# Nanobody mutations at a helix and strand surface of PilT

The nanobody covered a patch of the bacterial twitching motility protein PilT where the hydrophobic face of a helix lay beside a set of strands. The target's C-terminal strand offered backbone for hydrogen bonding, along with a leucine flanked by acidic residues. All structures and binding outcomes here came from computation, not experiment.

Target sequence: MSLVLDAGAFLAIERGDRLVAAVIKIELAEGRKPLTHGGVIAQIWRGGARQARVASLLEGTDVVPLDEELGRRTGVLLGRTRRTDAIDAALILIASDGDTVVTSDASDLRALAAAAGVHVDILEV

Starting nanobody sequence: QLQLVESGGGLVQAGGSMRLSCAASFNISSFRRGWHRQAPGKQRELVAKISSGGTEYADSVKGRFTISRDNTKNTVYLQMNSLKVEDTAVYYCAASFVSFKFDYWGQGTQVTVSS

A model of the two together, with the target as the first chain:
């Protein structure tokens, strides 16, 4: 079981959210790094000013490249679900069964996970 | 600090009603939420719980108690109707997130039902 972080998770950390901090602490204590992908970075990174907590979390996070292989899989999922959010779709595709997705908006991610056949728990922040 | 805080307890006449509230200091929307109670000399028992799969009630309170939630306020409620002396107990709010074994408990609120 691993944490998979969307943009809302990084934004919650920057706000000092205690719940997100607690679940990240558990992940690190288990010897695992949180997971995300480069598209999420594009959604949240703005040059580092007032982003010290985000920057610190990124140093401890495994960032999967949004490469051509993942991009093609993402496009297939979006087409199958008639959805347009490539960042959410790619996030589901890097997740594994039993992972927890940390998000501020669960509805798209639930639909995408169901269509992809990936069984995740959703922690809304 | 991650907290659950119960309120609404007190003294009530048998046959009366009371509503308990439990406010979380964190976003509780993804948590299973429940009410437990412990009467003097008895073990703590589940009263009601609410999750994505629905609600569940102890047999002793079915039809009289209703659990509900307001995720915008990070609050869970227990509406208690047709109260009996046997419902006298300390009532505890609990929240859990199954993937991380997050079990949070409030300090409890006393409910006393007089005849």
């Amino acid at each position: 079981m691993s944490l998979v972080l969307d943009a809302g998770a990084f934004l919650a950390i920057e706000r000092g959210d205690r719940l997100v901090a607690a679940v990240i602490k558990i992940e690190l204590a288990e010897g695992r790094k949180p997971l995300t992908h480069g598209g999420v970075i594009a959604q949240i990174w703005r040059g580092g000013a007032r982003q010290a907590r985000v920057a610190s979390l990124l140093e401890g996070t495994d960032v999967v490249p949004l490469d051509e292989e993942l991009g093609r899989r993402t496009g297939v999922l979006l087409g199958r679900t008639r959805r347009t959010d490539a960042i959410d779709a790619a996030l589901i595709l890097i997740a594994s069964d039993g992972d927890t997705v940390v998000t501020s908006d669960a509805s798209d991610l639930r639909a995408l996970a169901a269509a992809a056949g990936v069984h995740v728990d959703i922690l809304e922040v | 600090q991650l907290q659950l805080v119960e309120s609404g307890g007190g003294l009530v006449q048998a046959g009366g009603s009371m509503r308990l509230s439990c406010a979380a200091s964190f976003n509780i929307s993804s948590f299973r939420r429940g009410w437990h109670r412990q009467a003097p000399g008895k073990q703590r028992e589940l009263v009601a719980k609410i999750s994505s799969g629905g609600t569940e009630y102890a047999d002793s309170v079915k039809g009289r108690f209703t659990i509900s939630r307001d995720n915008t306020k990070n609050t869970v409620y227990l509406q208690m109707n047709s109260l009996k002396v046997e419902d006298t107990a300390v009532y505890y709010c609990a929240a859990s997130f199954v993937s991380f074994k997050f079990d949070y408990w409030g300090q409890g609120t006393q409910v006393t039902v007089s005849s």

Residues are numbered sequentially along each chain, not by an antibody scheme, and every mutation was in the binder.

## CDR3 between the helix and the strands

The first candidate combined phenylalanine 100 to tyrosine with aspartate 103 to asparagine, both in CDR3. Phe100 had packed against target Met1, Leu3, Val23, Ile26 and Thr100, while Asp103 had no lasting contact with PilT. Relative to the starting design, the pair was predicted to bind far worse. No reliable pose emerged, and this candidate alone could not show which mutation was responsible.

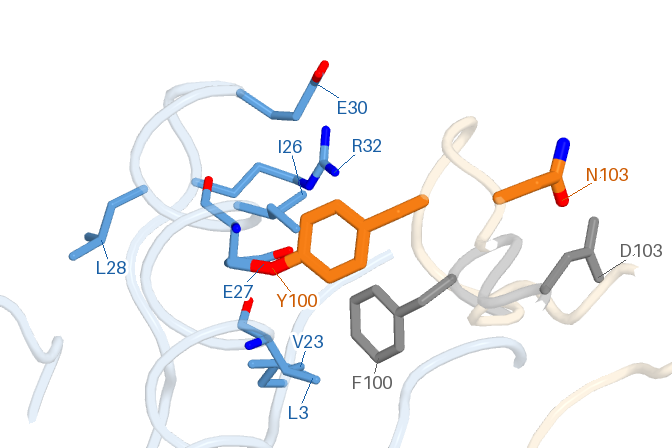
Phenylalanine 100 to tyrosine and aspartate 103 to asparagine near target Leu3, Val23, Ile26 and Glu27, with old side chains gray, new ones orange and target residues blue. These views use one predicted model apiece and draw its polar contacts as dashes; some don't hold up in repeat predictions, and the text doesn't count them.

Phenylalanine 97 to methionine changed a CDR3 ring that rested on target Thr100, Asp121, Ile122 and Leu123. Versus the running best, still the starting design, this variant was expected to be the weaker binder. Its placement was uncertain, but a flexible methionine may have covered the strands less well than a broad, rigid ring.

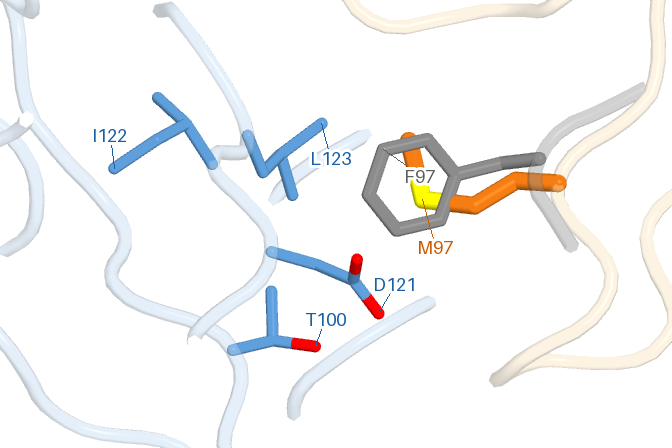
Phenylalanine 97 to methionine, beside target Thr100, Asp121, Ile122 and Leu123.

Phenylalanine 100 to tyrosine was then tried alone, adding a hydroxyl to the ring that lay between the target's helix and strands. Set against the running best, its predicted binding was superior, and it was carried forward. Tyr100 kept the packing on target Leu3, Val23, Ile26 and Thr100, lost Met1, and formed a hydrogen bond to target Glu27 that may explain the gain. Binder Asn27 also came to lie against target Glu124. The result implicated aspartate 103 to asparagine in the earlier loss, for reasons the contacts did not reveal.

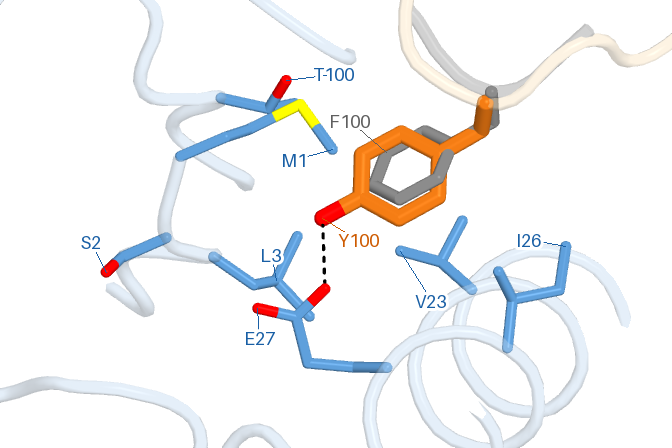
Phenylalanine 100 to tyrosine, among target Met1, Leu3, Val23, Ile26, Glu27 and Thr100.

Valine 98 to glycine removed a CDR3 side chain that made no consistent contact with the target. Relative to the running best, it was computed to bind far worse, and it could not be placed with confidence. Contacts did not explain this, although glycine may have loosened the loop that positioned binder Phe97 and Tyr100.

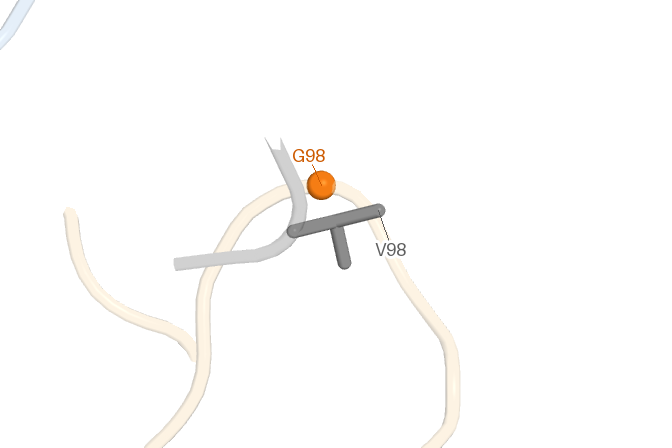
Valine 98 to glycine, overlaid on the earlier pose, with no target residue near enough to draw.

Phenylalanine 102 to isoleucine altered the CDR3 residue lying along the target helix at Leu19, Ala22, Val23 and Ile26. Versus the running best, the variant was modelled as a much weaker binder. It gave no dependable pose. Isoleucine is also hydrophobic, so its shape, branched next to the backbone, may have been the difficulty.

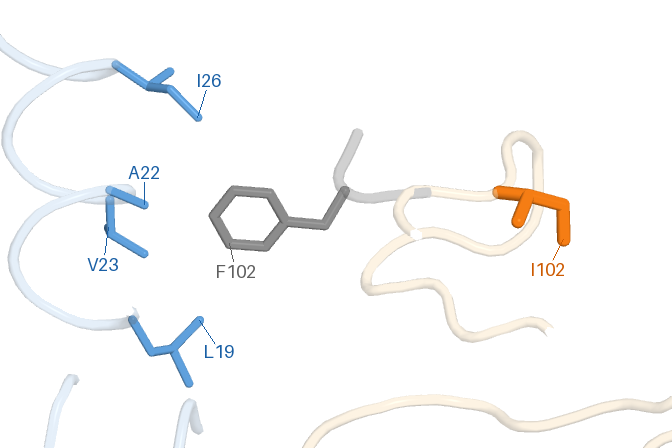
Phenylalanine 102 to isoleucine, overlaid on the earlier pose beside target Leu19, Ala22, Val23 and Ile26.

## CDR1 at the C-terminal strand, and CDR3 position 100

Serine 30 to glutamate replaced a CDR1 residue that hydrogen bonded to the backbone of target Ile122 and Glu124 and touched Leu123. Set against the running best, its computed binding was far inferior. No clear pose was found. A long, negative side chain probably fitted badly so close to the strand, and target Glu124 may have repelled it.

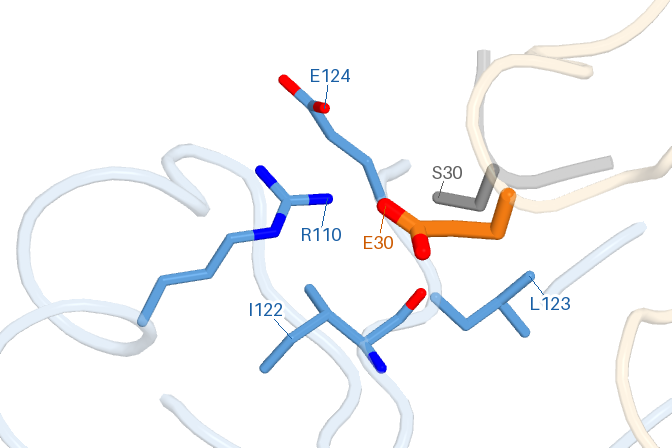
Serine 30 to glutamate, overlaid on the earlier pose near target Arg110, Ile122, Leu123 and Glu124.

Serine 30 to proline came together with phenylalanine 102 to isoleucine, changing both the residue bonded to the target strand and the ring on the helix. Relative to the running best, this candidate was expected to bind far worse, and its position was unresolved. Proline cannot donate a hydrogen bond, but the isoleucine had been very costly alone, so proline's share was unknown.

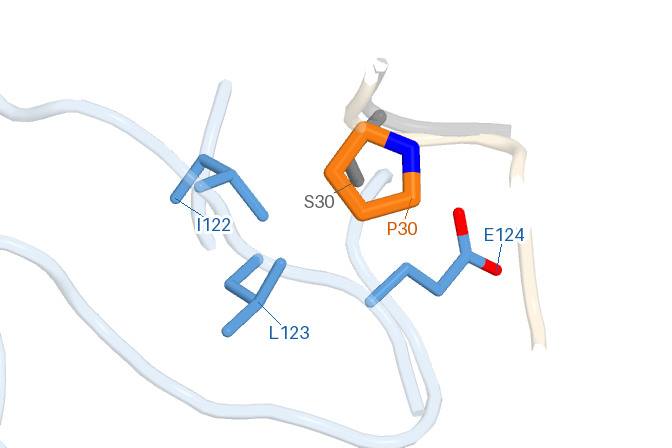
Serine 30 to proline, overlaid on the earlier pose beside target Ile122, Leu123 and Glu124.

Serine 30 to asparagine put a neutral amide at the same contact with the backbone of target Ile122 and Glu124. Versus the running best, it was predicted to be much the weaker binder, with no trustworthy pose. Polarity alone seemed insufficient, perhaps because the amide reached too far to reproduce the serine's geometry.

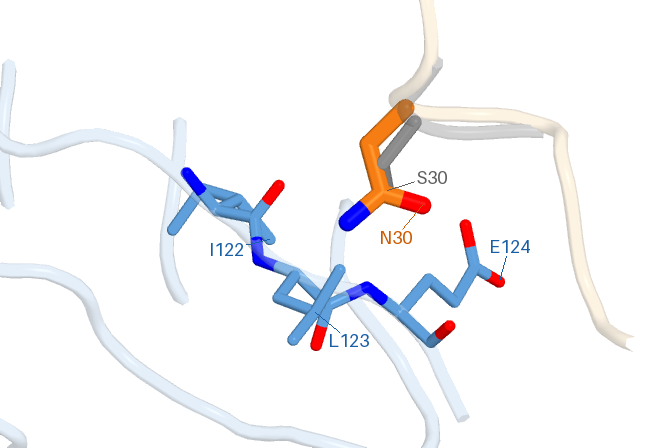
Serine 30 to asparagine, overlaid on the earlier pose beside target Ile122, Leu123 and Glu124.

The next candidate paired serine 30 to threonine with tyrosine 100 to leucine. Ser30 had bonded to the target strand, while Tyr100 had bonded to target Glu27 and packed on Leu3, Val23, Ile26 and Thr100. Set against the running best, its predicted binding was superior, and both mutations were kept. Thr30 preserved the backbone hydrogen bonds to target Ile122 and Glu124 and packed against both residues. Leu100 touched target Met1, Val23 and Thr100, and binder Phe97 regained its starting contact with target Asp121. Threonine probably fitted because it holds its hydroxyl at the same reach as serine, but this comparison could credit neither mutation separately.

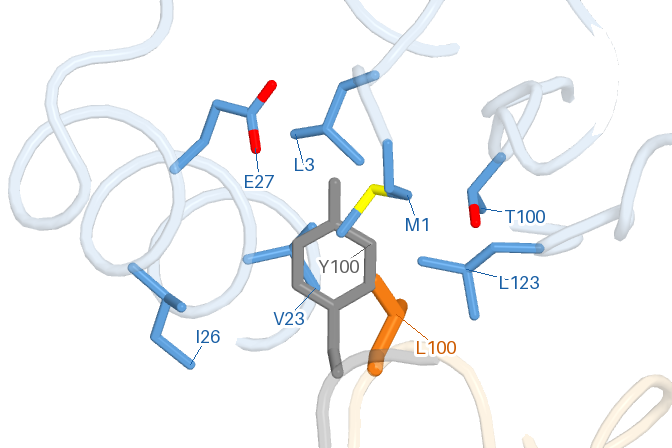
Tyrosine 100 to leucine, among target Met1, Leu3, Val23, Ile26, Glu27 and Thr100.

Leucine 100 to tyrosine restored the ring where leucine had met target Met1, Val23 and Thr100, leaving binder Thr30 in place. Relative to the new running best, it was computed to bind far worse, and no firm pose emerged. Leucine was therefore strongly preferred alongside Thr30, although tyrosine had improved on phenylalanine alongside Ser30. The two positions may have been coupled, with threonine seating the nanobody in a way that left less room for a ring.

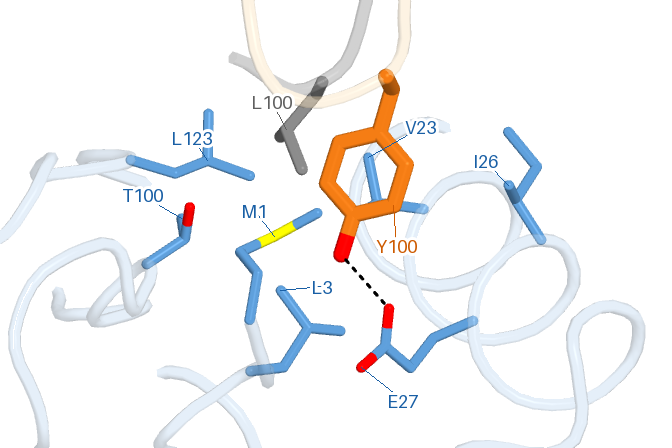
Leucine 100 to tyrosine, among target Met1, Leu3, Val23, Ile26, Glu27 and Thr100.

## Polar and aromatic contacts in both loops

Serine 99 to tyrosine enlarged a CDR3 residue that hydrogen bonded to target Asp121. Versus the running best, the variant was expected to be a far weaker binder. It could not be positioned reliably. Tyrosine carries its hydroxyl at the far end of a bulky ring, which likely overshot the aspartate or crowded the strands.

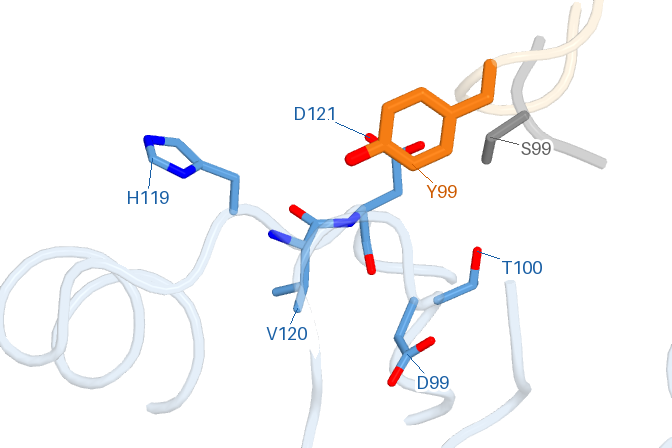
Serine 99 to tyrosine, overlaid on the earlier pose near target Asp99, Thr100, His119 and Asp121.

Asparagine 27 to tyrosine was combined with phenylalanine 97 to valine. In CDR1, Asn27 had lain against target Glu124 and Val125 and bonded to the latter's backbone, while Phe97 had covered the target's strands. Set against the running best, the pair's modelled binding was far inferior, with no settled pose. Valine may have been too short to replace the ring, or tyrosine too large for the chain end, and the two effects could not be separated.

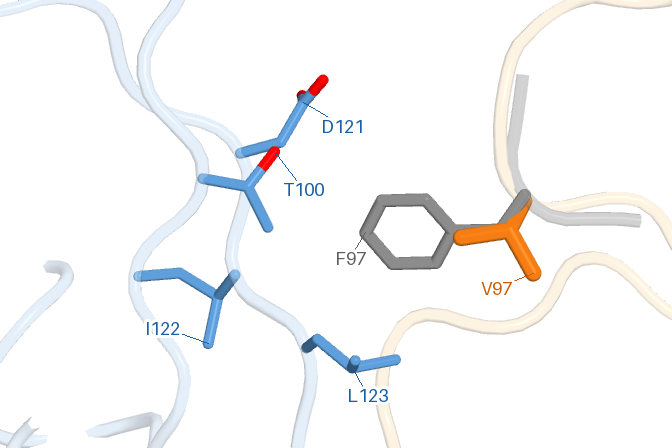
Phenylalanine 97 to valine, overlaid on the earlier pose beside target Thr100, Asp121, Ile122 and Leu123.

Phenylalanine 26 to arginine changed a CDR1 ring that leaned on target Leu19. Relative to the running best, it was predicted to bind far worse. The complex was poorly defined, but a charged group would be a poor partner for leucine, and nearby target Arg18 may have added repulsion.

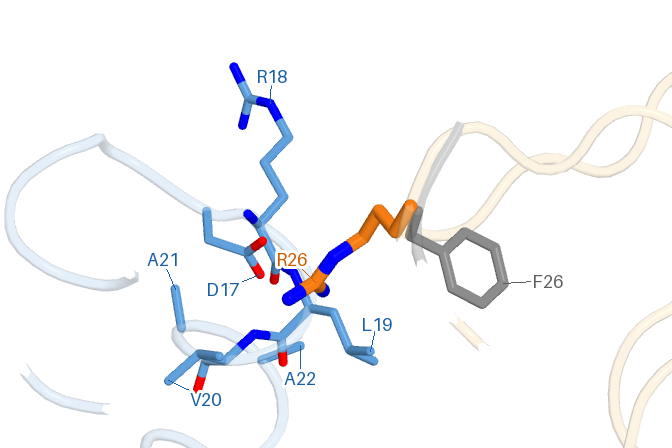
Phenylalanine 26 to arginine, overlaid on the earlier pose near target Asp17, Arg18, Leu19 and Ala22.

Serine 99 to asparagine offered an amide in place of the small residue bonded to target Asp121. Versus the running best, this candidate was modelled as the weaker binder. Asn99 only grazed target Met1, Gly98 and Asp121, and binder Leu100 lost its packing on target Thr100. Binder Val98 gained contact with target Asp121, and binder Lys101 formed a salt bridge with target Glu30, but these apparently did not repay the lost hydrogen bond and packing.

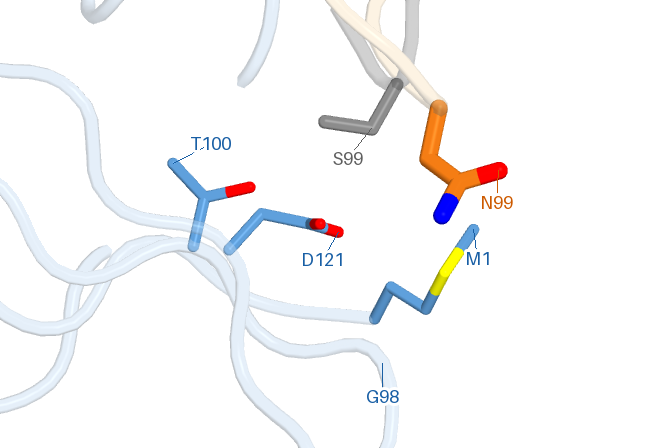
Serine 99 to asparagine, near target Met1, Gly98, Thr100 and Asp121.

Valine 98 to glycine was next joined with leucine 100 to tyrosine. Val98 had no regular partner on PilT, whereas Leu100 had packed on target Met1, Val23 and Thr100. Set against the running best, the variant's expected binding was far inferior, and its pose was uncertain. Each mutation had already caused a large loss alone, and any added loop flexibility did not appear to make room for the ring.

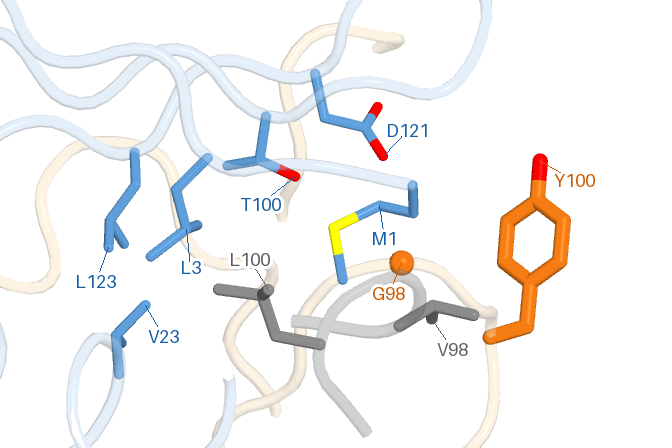
Leucine 100 to tyrosine and valine 98 to glycine, overlaid on the earlier pose near target Met1, Val23, Thr100 and Asp121.

## The helix face and the target's C terminus

Phenylalanine 102 to leucine replaced the ring that now rested on target Leu19, Val23 and Ile26. Relative to the running best, it was predicted to bind better, and it was carried forward. Leu102 made only light contact with those same residues, so the contacts did not explain the gain. Leucine branches farther from the backbone than isoleucine and may have suited the loop better, although the two were tried in different backgrounds.

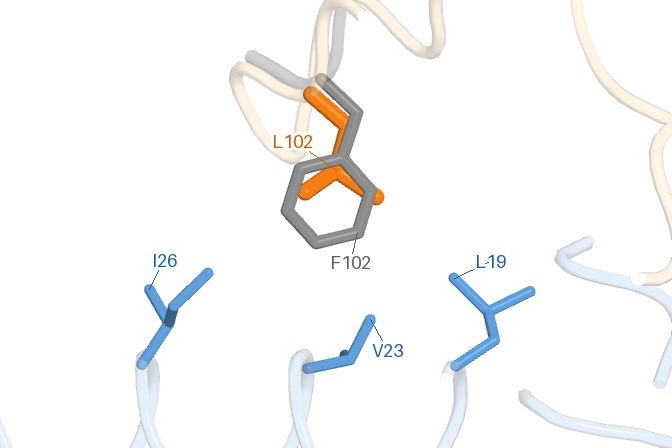
Phenylalanine 102 to leucine, beside target Leu19, Val23 and Ile26.

Serine 99 to glycine and leucine 100 to alanine shortened neighbouring CDR3 residues, the first bonded to target Asp121 and the second packed on target Val23 and Thr100. Versus the running best, the variant was computed to be a much weaker binder. Gly99 merely brushed target Met1, Thr100 and Asp121, and Ala100 scarcely reached target Val23, Ile26 and Thr100. Binder Leu102 gained packing on target Val23, which seemingly could not offset losing a hydrogen bond and hydrophobic bulk together.

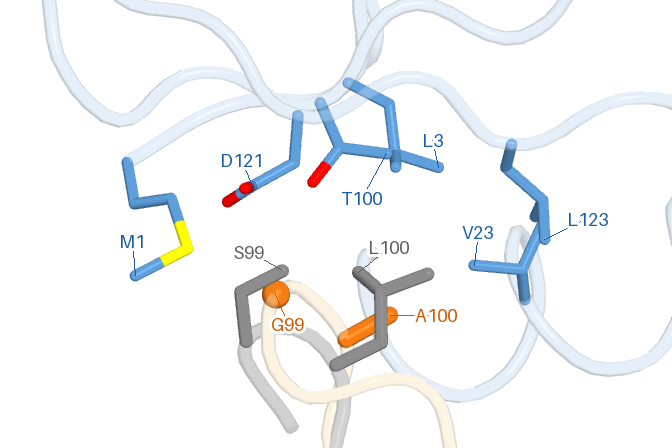
Leucine 100 to alanine and serine 99 to glycine, near target Met1, Val23, Thr100 and Asp121.

Asparagine 27 to phenylalanine put a ring at the CDR1 position touching target Glu124 and Val125. Set against the running best, its predicted binding was far inferior, and no convincing pose was obtained. A large aromatic group may have been ill suited to the target's acidic chain end, which would also fit the earlier candidate carrying tyrosine here.

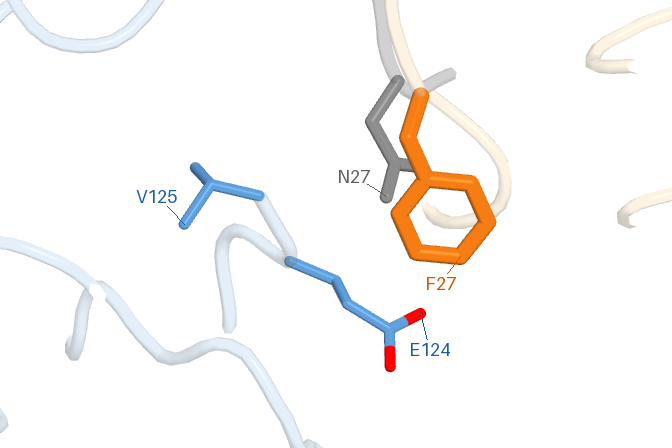
Asparagine 27 to phenylalanine, overlaid on the earlier pose beside target Glu124 and Val125.

## The whole interface

The overall best design carried serine 30 to threonine, phenylalanine 100 to leucine and phenylalanine 102 to leucine. It was predicted to bind far better than the start, and its interface was modelled with confidence.

Best nanobody sequence: QLQLVESGGGLVQAGGSMRLSCAASFNISTFRRGWHRQAPGKQRELVAKISSGGTEYADSVKGRFTISRDNTKNTVYLQMNSLKVEDTAVYYCAASFVSLKLDYWGQGTQVTVSS

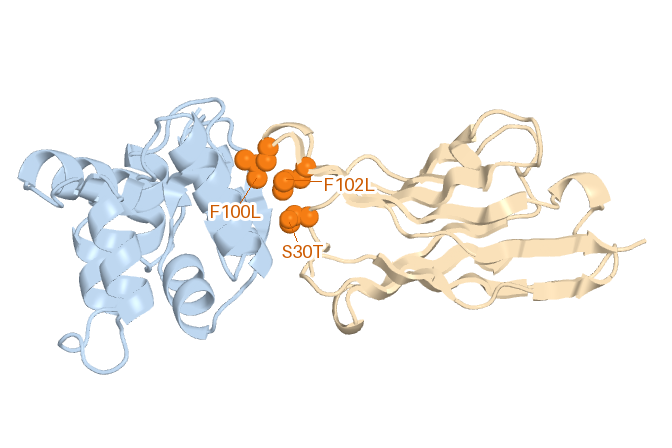
The whole final complex, with PilT pale blue, the nanobody pale orange and the side chains that differ from the start as orange spheres.

Along the target's C-terminal strand, the predictions favored compact polar residues. Binder position 30 suited a short hydroxyl side chain, serine or threonine, facing the backbone of target Ile122 and Glu124. Binder Ser99 bonded to target Asp121, and binder Asn27 lay against the chain end. Binder Ser29 bonded to target Glu124 but was never varied.

On the hydrophobic surface, the predictions favored phenylalanine at binder position 97 over the strands and at position 26 against target Leu19. They preferred leucine at binder position 100 when Thr30 was present, and leucine at 102 despite its light contact. Binder Gln1, Leu2 and Phe31, also never varied, covered the helix around target Arg18 and Leu19.

The predictions argued against aromatic rings at binder positions 27 and 99, asparagine at 30 or 99, glutamate at 30, arginine at 26, methionine at 97, isoleucine at 102, and trimming 99 and 100 together. They also favored keeping binder Val98 and Asp103, which seemed to matter even without steady contact with PilT.